The target is a eukaryotic protein containing a MIP18 family-like domain. Its binding site combines helices with neighbouring loops, and the binder is a 68-residue minibinder with three helices. All structures and binding effects described here are computed predictions, and none has been measured.

Target sequence: MDNPNPLLRSQTERPIVKQTPTPSITSIDPLDVYDFIREIKDPEHPYTLEDLMVVKEELVKVKRDEERKIEVVQVTFVPTVPHCSLASLIALCIREKLINELPLGTKIVVEVAEGSHQNEGELNKQINDKERVHAALENPNLYPLIRECIKIPHM

Starting binder: PPPLYSNKALIALLVAVNIFFLPGGDPSEAIKREMRELYEQLSPEARAQFERYKKESEAWYREWRRRQ

The two are predicted to dock like this:
Amino acid sequence: MDNPNPLLRSQTERPIVKQTPTPSITSIDPLDVYDFIREIKDPEHPYTLEDLMVVKEELVKVKRDEERKIEVVQVTFVPTVPHCSLASLIALCIREKLINELPLGTKIVVEVAEGSHQNEGELNKQINDKERVHAALENPNLYPLIRECIKIPHM
Amino acid sequence: PPPLYSNKALIALLVAVNIFFLPGGDPSEAIKREMRELYEQLSPEARAQFERYKKESEAWYREWRRRQ
């Protein structure tokens, strides 16, 4: 039974063969990134980030930094609440999931959508502060909560 | 609701400490106000728990930074 992926092949099938699967420019597919983060549980609600429309396919971008020769994955999300602290937790969950799924050395940028939060500037600065984020993801007082959010609980 | 999300005010405060208030942070007045409001929602026992976590996180962060 050779059924193709019906959503991707039936609607967007491209006849270009094999030239795209060896991307010297980028090896990371934005749809794969979205699939990694869509089932993350919202820390405040018993729903996934996809269910709450916090993450969307079109808000995931992948580009290459040619000077540093690294892939850059940018995820923009739409927080469900005005609390900067809870939006920060969502950002940490997205980052931790992608750290675990993406190739080592990939740069990950996580930001709130423009106009989606009253304090978006400060929030975006802090959730991309490399030292603080890395420390937060290793802090044993916080990491177990992040761990629970990024697991698929029904499995 | 799942037990993971009980006591949301305490969870929010723990996250805020790690993101905005560790040494070198300079949180805005809006962030400080958010934390005060969340702190006022805590019982005295939860406030003591938060203060312990804050102190532990600050100590942990200083050691973490030293090892970088």
């Amino acid at each position: 039974m050779d059924n193709p992926n019906p959503l991707l092949r039936s609607q967007t099938e491209r006849p270009i063969v094999k030239q795209t699967p060896t991307p010297s420019i980028t090896s990371i597919d934005p749809l794969d990134v979205y699939d990694f983060i869509r089932e993350i549980k919202d820390p405040e609600h018993p729903y996934t980030l996809e269910d709450l429309m916090v993450v969307k396919e079109e808000l995931v971008k992948v580009k290459r930094d040619e000077e540093r020769k690294i892939e850059v994955v940018q995820v923009t999300f739409v927080p469900t609440v005005p609390h900067c602290s809870l939006a920060s937790l969502i950002a940490l969950c997205i980052r931790e999931k992608l750290i675990n799924e993406l190739p080592l050395g990939t740069k990950i940028v996580v930001e709130v959508a423009e106009g989606s939060h009253q304090n978006e500037g400060e929030l975006n600065k802090q959730i991309n502060d490399k030292e603080r984020v890395h420390a937060a993801l290793e802090n044993p007082n916080l990491y177990p909560l992040i761990r629970e959010c990024i697991k698929i609980p029904h499995m | 609701p799942p037990p993971l999300y009980s006591n949301k005010a305490l969870i929010a405060l723990l996250v805020a400490v790690n993101i905005f208030f560790l040494p070198g942070g300079d949180p805005s007045e809006a962030i400080k106000r958010e934390m005060r409001e969340l702190y006022e929602q805590l019982s005295p026992e939860a406030r003591a728990q938060f203060e312990r976590y804050k102190k532990e996180s600050e100590a942990w962060y200083r050691e973490w930074r030293r090892r970088q």

The binder's first helix lies against target Leu86, Leu89, Leu92, Leu142 and Leu145. Its second meets target His83, Cys84, Ser85 and Glu122, and its third follows the target from Glu131 to Pro140. Each candidate is compared with the template, the best design so far, and all mutations are in the binder.

## Candidate 1

The loop mutation p.Phe21Tyr is level with the template by the score. Either ring only grazes target Arg132, so the added hydroxyl appears to gain nothing. The starting design remains the template.

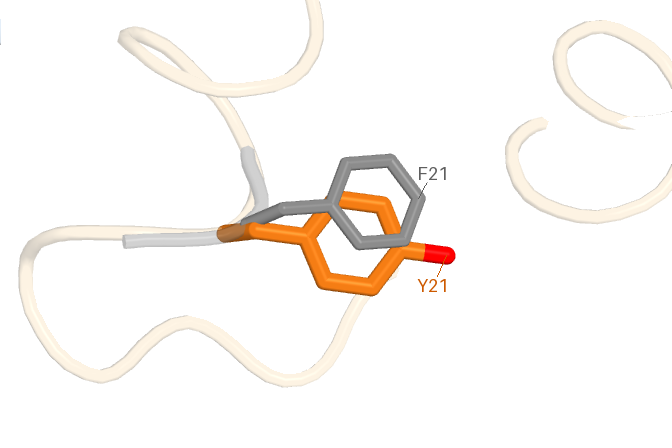
Close-up of p.Phe21Tyr, with the old side chain gray and the new one orange; target residues, blue in these close-ups, are too distant to appear here. In every panel, a dashed line is a polar contact in that particular model; only those that persist from model to model count as bonds in the text.

## Candidate 2

In the first helix, p.Val15Tyr is inferior by the score. Valine sits against target Ser85, Ser88 and Leu89. Tyrosine keeps Leu89 but leaves the serines, reaching Leu92, Leu145 and Ile146 and hydrogen bonding to the Leu142 backbone. A longer reach does not guarantee a better fit, and this spot may suit a compact side chain.

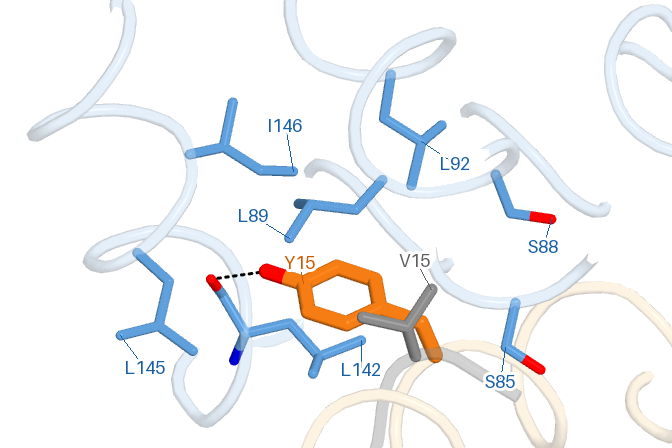
The p.Val15Tyr mutation with target Ser85, Ser88, Leu89, Leu92, Leu142, Leu145 and Ile146.

## Candidate 3

With p.Tyr5Leu, the score is essentially unchanged. Neither side chain holds a steady target contact from this N-terminal loop, so the template stays.

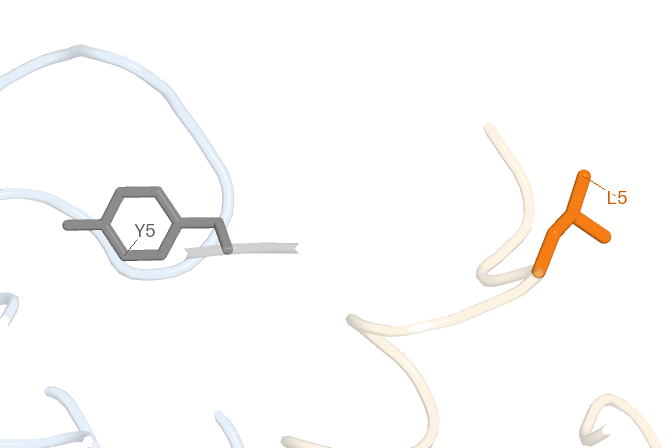
The p.Tyr5Leu mutation, with the old binder overlaid on the new pose and no target residue in range.

## Candidate 4

Shortening the same side chain with p.Tyr5Val also ties with the template. Valine, like leucine, finds no lasting partner on the target.

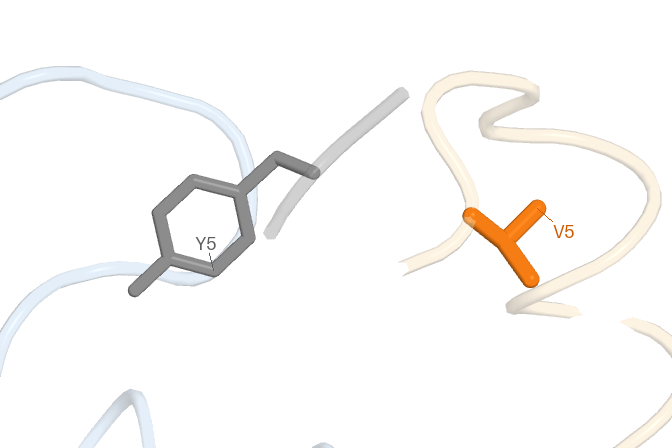
An overlay for p.Tyr5Val, with no target residue near enough to draw.

## Candidate 5

The combination p.Val15Ile + p.Ala16Ile + p.Ile31Asp proves inferior by the score. In the first helix, Ile15 loses target Ser88 while Ile16 settles against Ser85. In the second, Ile31 rests on target Cys84 and Glu122, whereas Asp31 hardly engages the surface. An acid near Glu122 is plausibly unfavorable, but the mutations are not tested separately.

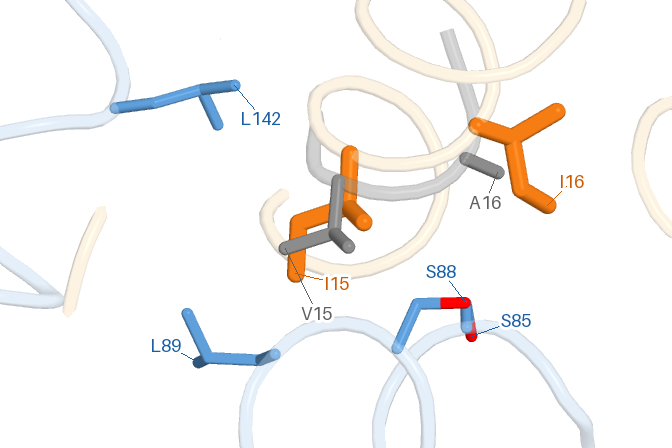
The p.Val15Ile and p.Ala16Ile mutations with target Ser85, Ser88, Leu89 and Leu142.

## Candidate 6

By the score, p.Val15Leu + p.Ala30Tyr + p.Glu56Leu is inferior. Leu15 exchanges target Ser85 and Ser88 for Leu142, and binder Ile19 loses target Leu92. Tyr30, in the second helix, adds a hydrogen bond to the target's Pro82 backbone and touches Cys84, Gln118 and Asn119. Position 56, in the third, only brushes target Asn141 either way. The cause is unresolved, although every replacement of Val15 gives up Ser88.

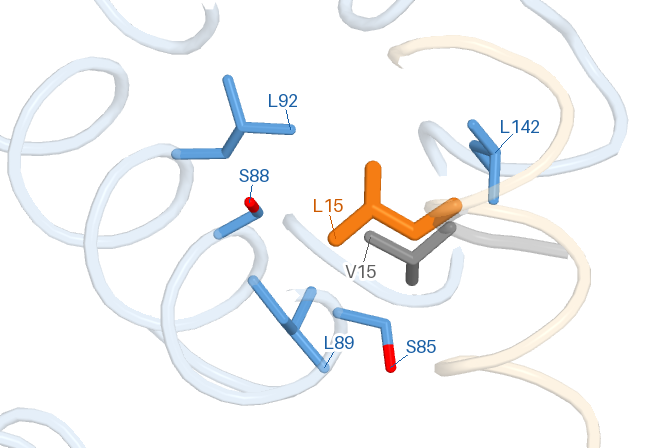
The p.Val15Leu mutation with target Ser85, Ser88, Leu89, Leu92 and Leu142.

## Candidate 7

In the third helix, p.Ser57Glu makes no real difference to the score. Both residues hydrogen bond to target Asn139, suggesting that either polar group can serve. Ser57 stays.

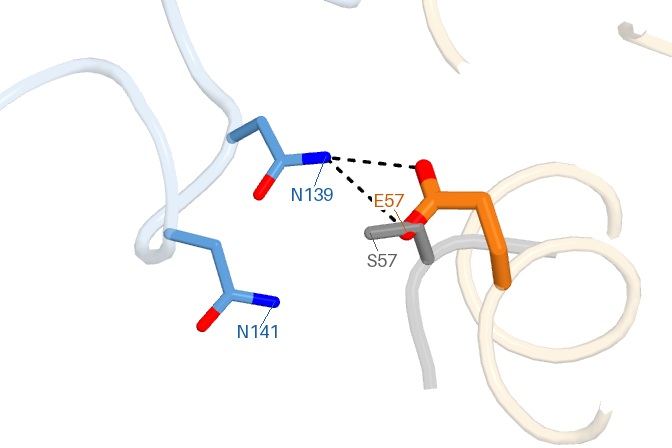
The p.Ser57Glu mutation beside target Asn139 and Asn141.

## Candidate 8

Together, p.Ser28Ala + p.Ile31Glu + p.Glu34Asp give a design that is inferior by the score. Ala28 loses the loop's hydrogen bonds to target Glu122. Glu31 bonds to target Asn119 but abandons Cys84 and Glu122. Asp34, one carbon shorter than glutamate, retains target His83 but loses the hydrogen bonds to Cys84 and Ser85. Binder Phe20 also leaves Cys84 and Glu122, so the whole patch seems to loosen, with no single mutation clearly responsible.

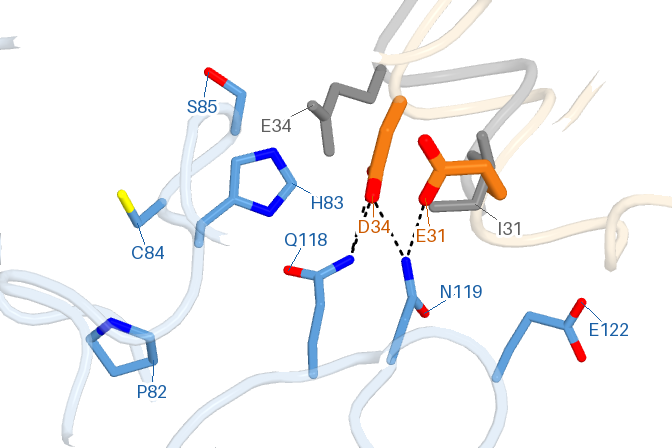
The p.Glu34Asp and p.Ile31Glu mutations with target Pro82, His83, Cys84, Ser85, Gln118, Asn119 and Glu122.

## Candidate 9

The third-helix mutation p.Tyr61Phe scores on a par with the template. Removing the hydroxyl costs a hydrogen bond to target Glu131, but the ring still lies against Glu131 and Ala135. That bond appears dispensable, and the starting design is still the template.

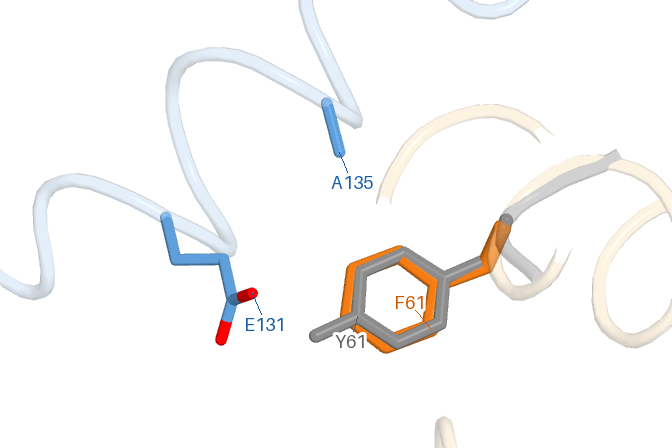
The p.Tyr61Phe mutation beside target Glu131 and Ala135.

## Candidate 10

In the first helix, p.Lys8Leu is superior by the score. Lysine touches target Glu44 and hydrogen bonds to its backbone. Leucine gives up the bond but adds Pro43 and Leu86, while binder Ile11 gains target Leu89. Despite the nearby acid, covering nonpolar surface seems worth more here than offering a positive charge. This becomes the template.

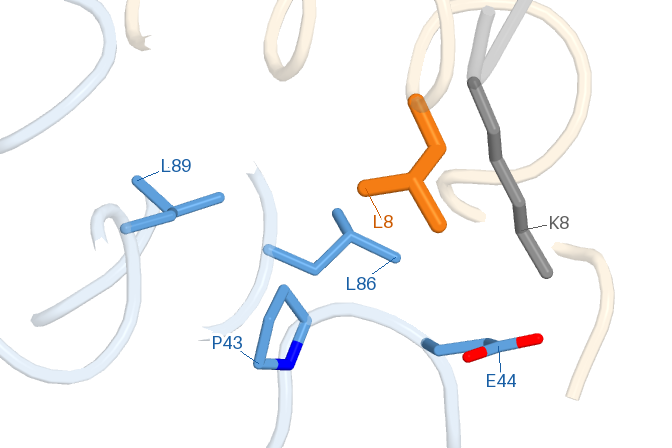
The p.Lys8Leu mutation with target Pro43, Glu44, Leu86 and Leu89.

## Candidate 11

Back in the N-terminal loop, p.Tyr5Phe comes out superior by the score. Where tyrosine has no stable partner, phenylalanine nestles against target Pro43, Leu145, Glu148 and Cys149. Binder Leu4 also gains target Lys41 and Cys149.

A ring without a hydroxyl may be easier to bury here, and leucine and valine may be too small, though they were tried before Leu8 was present. Phe5 is carried forward.

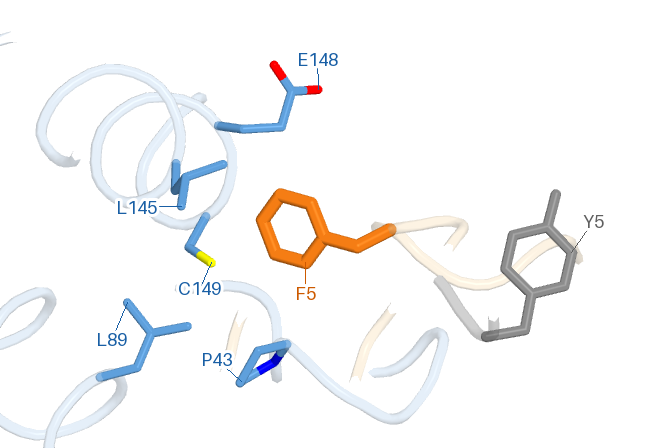
An overlay for p.Tyr5Phe with target Pro43, Leu89, Leu145, Glu148 and Cys149.

## Candidate 12

Next door, p.Leu4Ala is inferior to the template by the score. Leucine contacts target Lys41, Glu148 and Cys149, and alanine holds none of them. Binder Pro1 also loses target Pro46, and Phe5 loses Glu148. Leu4 probably helps anchor the loop, and it is retained.

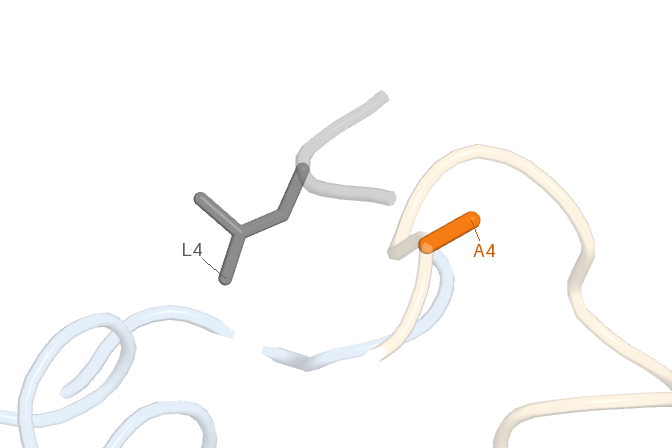
An overlay for p.Leu4Ala, with no target residue close enough to show.

## Candidate 13

The score rates p.Ala16Leu + p.Leu22Lys + p.Trp60Gln as superior. Leu16 leans on target Ser85, which alanine scarcely reaches. In the loop, Lys22 trades a backbone hydrogen bond to target Arg132 for a salt bridge with Asp129, while still touching Arg132. In the third helix, Gln60 gives up tryptophan's contacts with target Glu138 and Pro140, keeps Asn139 and hydrogen bonds to the Ala135 backbone.

Elsewhere, binder Leu14 gains target Asn141 and Leu142, and Phe20 gains Leu123. Closer packing and complementary polar groups could both contribute, so credit goes to the set, which enters the template.

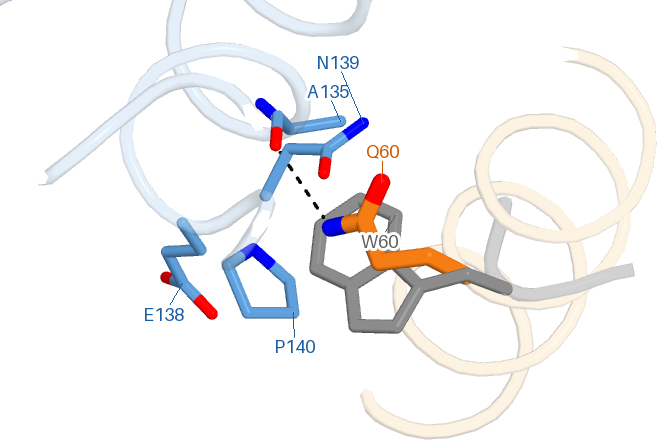
The p.Trp60Gln mutation with target Ala135, Glu138, Asn139 and Pro140.

## Candidate 14

Restoring starting residues with p.Leu8Lys + p.Leu16Ala + p.Gln60Trp is far inferior by the score. Lys8 regains the backbone bond to target Glu44 but loses Pro43 and Leu86, and Ala16 withdraws from Ser85. Trp60 covers more surface without the Ala135 bond, and binder Arg67 loses its salt bridge to target Glu138. The drop agrees with Leu8's earlier benefit but does not separate positions 16 and 60.

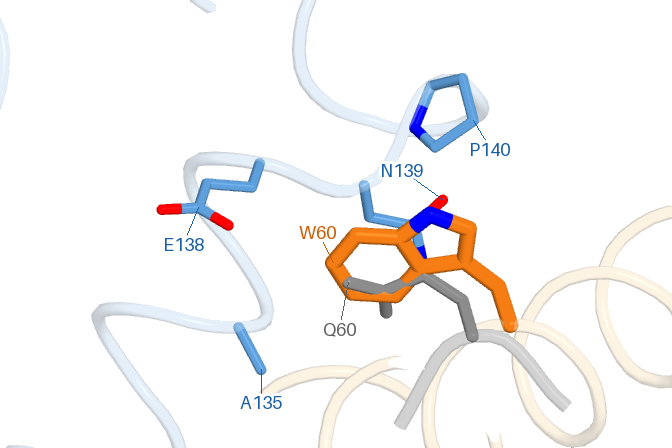
The p.Gln60Trp mutation beside target Ala135, Glu138, Asn139 and Pro140.

## Candidate 15

For p.Leu4Ala + p.Leu16Asn + p.Tyr53Asn, the score shows a far inferior design. Ala4 again lets go of the target, while binder Phe5 loses target Cys149 and Leu8 loses Leu86. Asn16 hydrogen bonds to target Ser85 and Ser88, and Asn53, in the third helix, adds a bond to Asn141, which tyrosine simply touches.

Polar groups must shed water to form such bonds, so they may not repay the lost packing. Ala4 is unfavorable alone, and the asparagines' share is unknown.

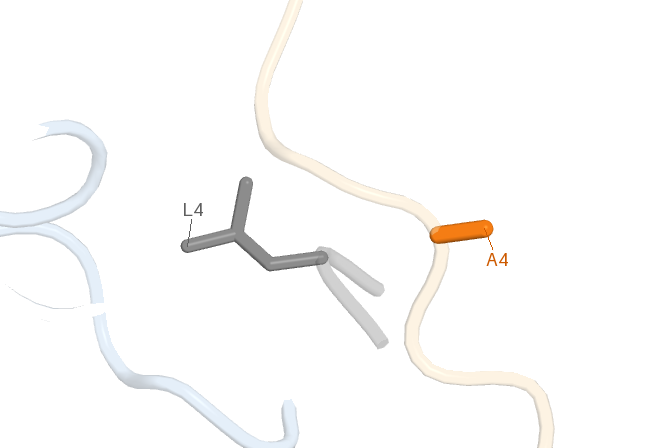
An overlay for p.Leu4Ala, with no target residue within drawing range.

## Candidate 16

In the second helix, p.Ile31Trp is inferior by the score. Isoleucine fits against target Cys84 and Glu122, whereas tryptophan only skims Glu122, and binder Ser28 loses its backbone bond to that residue. The large ring seems not to fit, and Ile31 stays.

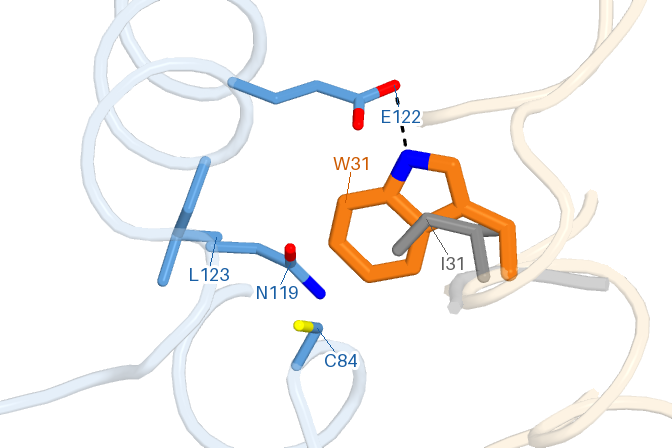
The p.Ile31Trp mutation with target Cys84, Asn119, Glu122 and Leu123.

## The final design

The overall best is candidate 13, which carries p.Tyr5Phe + p.Lys8Leu + p.Ala16Leu + p.Leu22Lys + p.Trp60Gln. It is far superior to the start by the score, and its interface is predicted with confidence.

Final binder: PPPLFSNLALIALLVLVNIFFKPGGDPSEAIKREMRELYEQLSPEARAQFERYKKESEAQYREWRRRQ

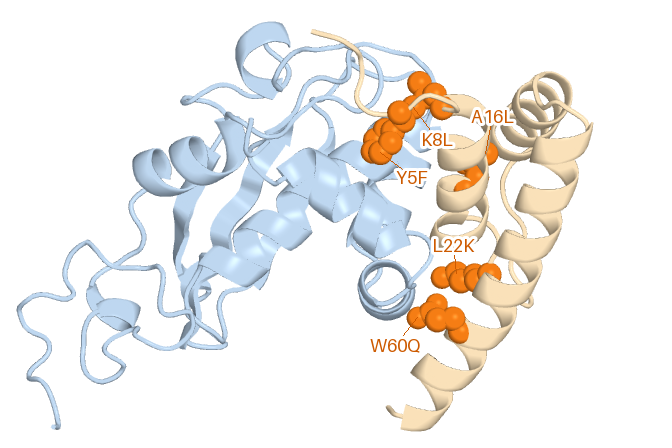
The final complex, with the target pale blue, the binder pale orange and side chains that differ from the start as orange spheres.

## What the target wants

The predictions favor nonpolar side chains near the binder's N-terminus: Leu4 and Phe5 around target Cys149, and Leu8 against Pro43 and Leu86. Fit matters too, with compact Val15 at target Ser85, Ser88 and Leu89, and Ile31 at Cys84 and Glu122. Binder Ile11, Leu14, Ile19, Phe20 and Trp64 extend the modelled interface but are never mutated.

Among polar contacts, the predictions support keeping binder Ser28 at target Glu122 and Glu34 at Cys84 and Ser85, though these are tested only in combination. Leu16, Lys22 and Gln60 are likewise favored as a group. Positions 21, 57 and 61 tolerate the substitutions tried.

For predicted binding, avoid trimming Leu4, returning the hydroxyl to position 5 or lysine to position 8, and enlarging Val15 or Ile31. Acids at position 31 appear only in inferior combinations, and extra hydrogen bonds do not rescue the candidates that lose well-fitted packing.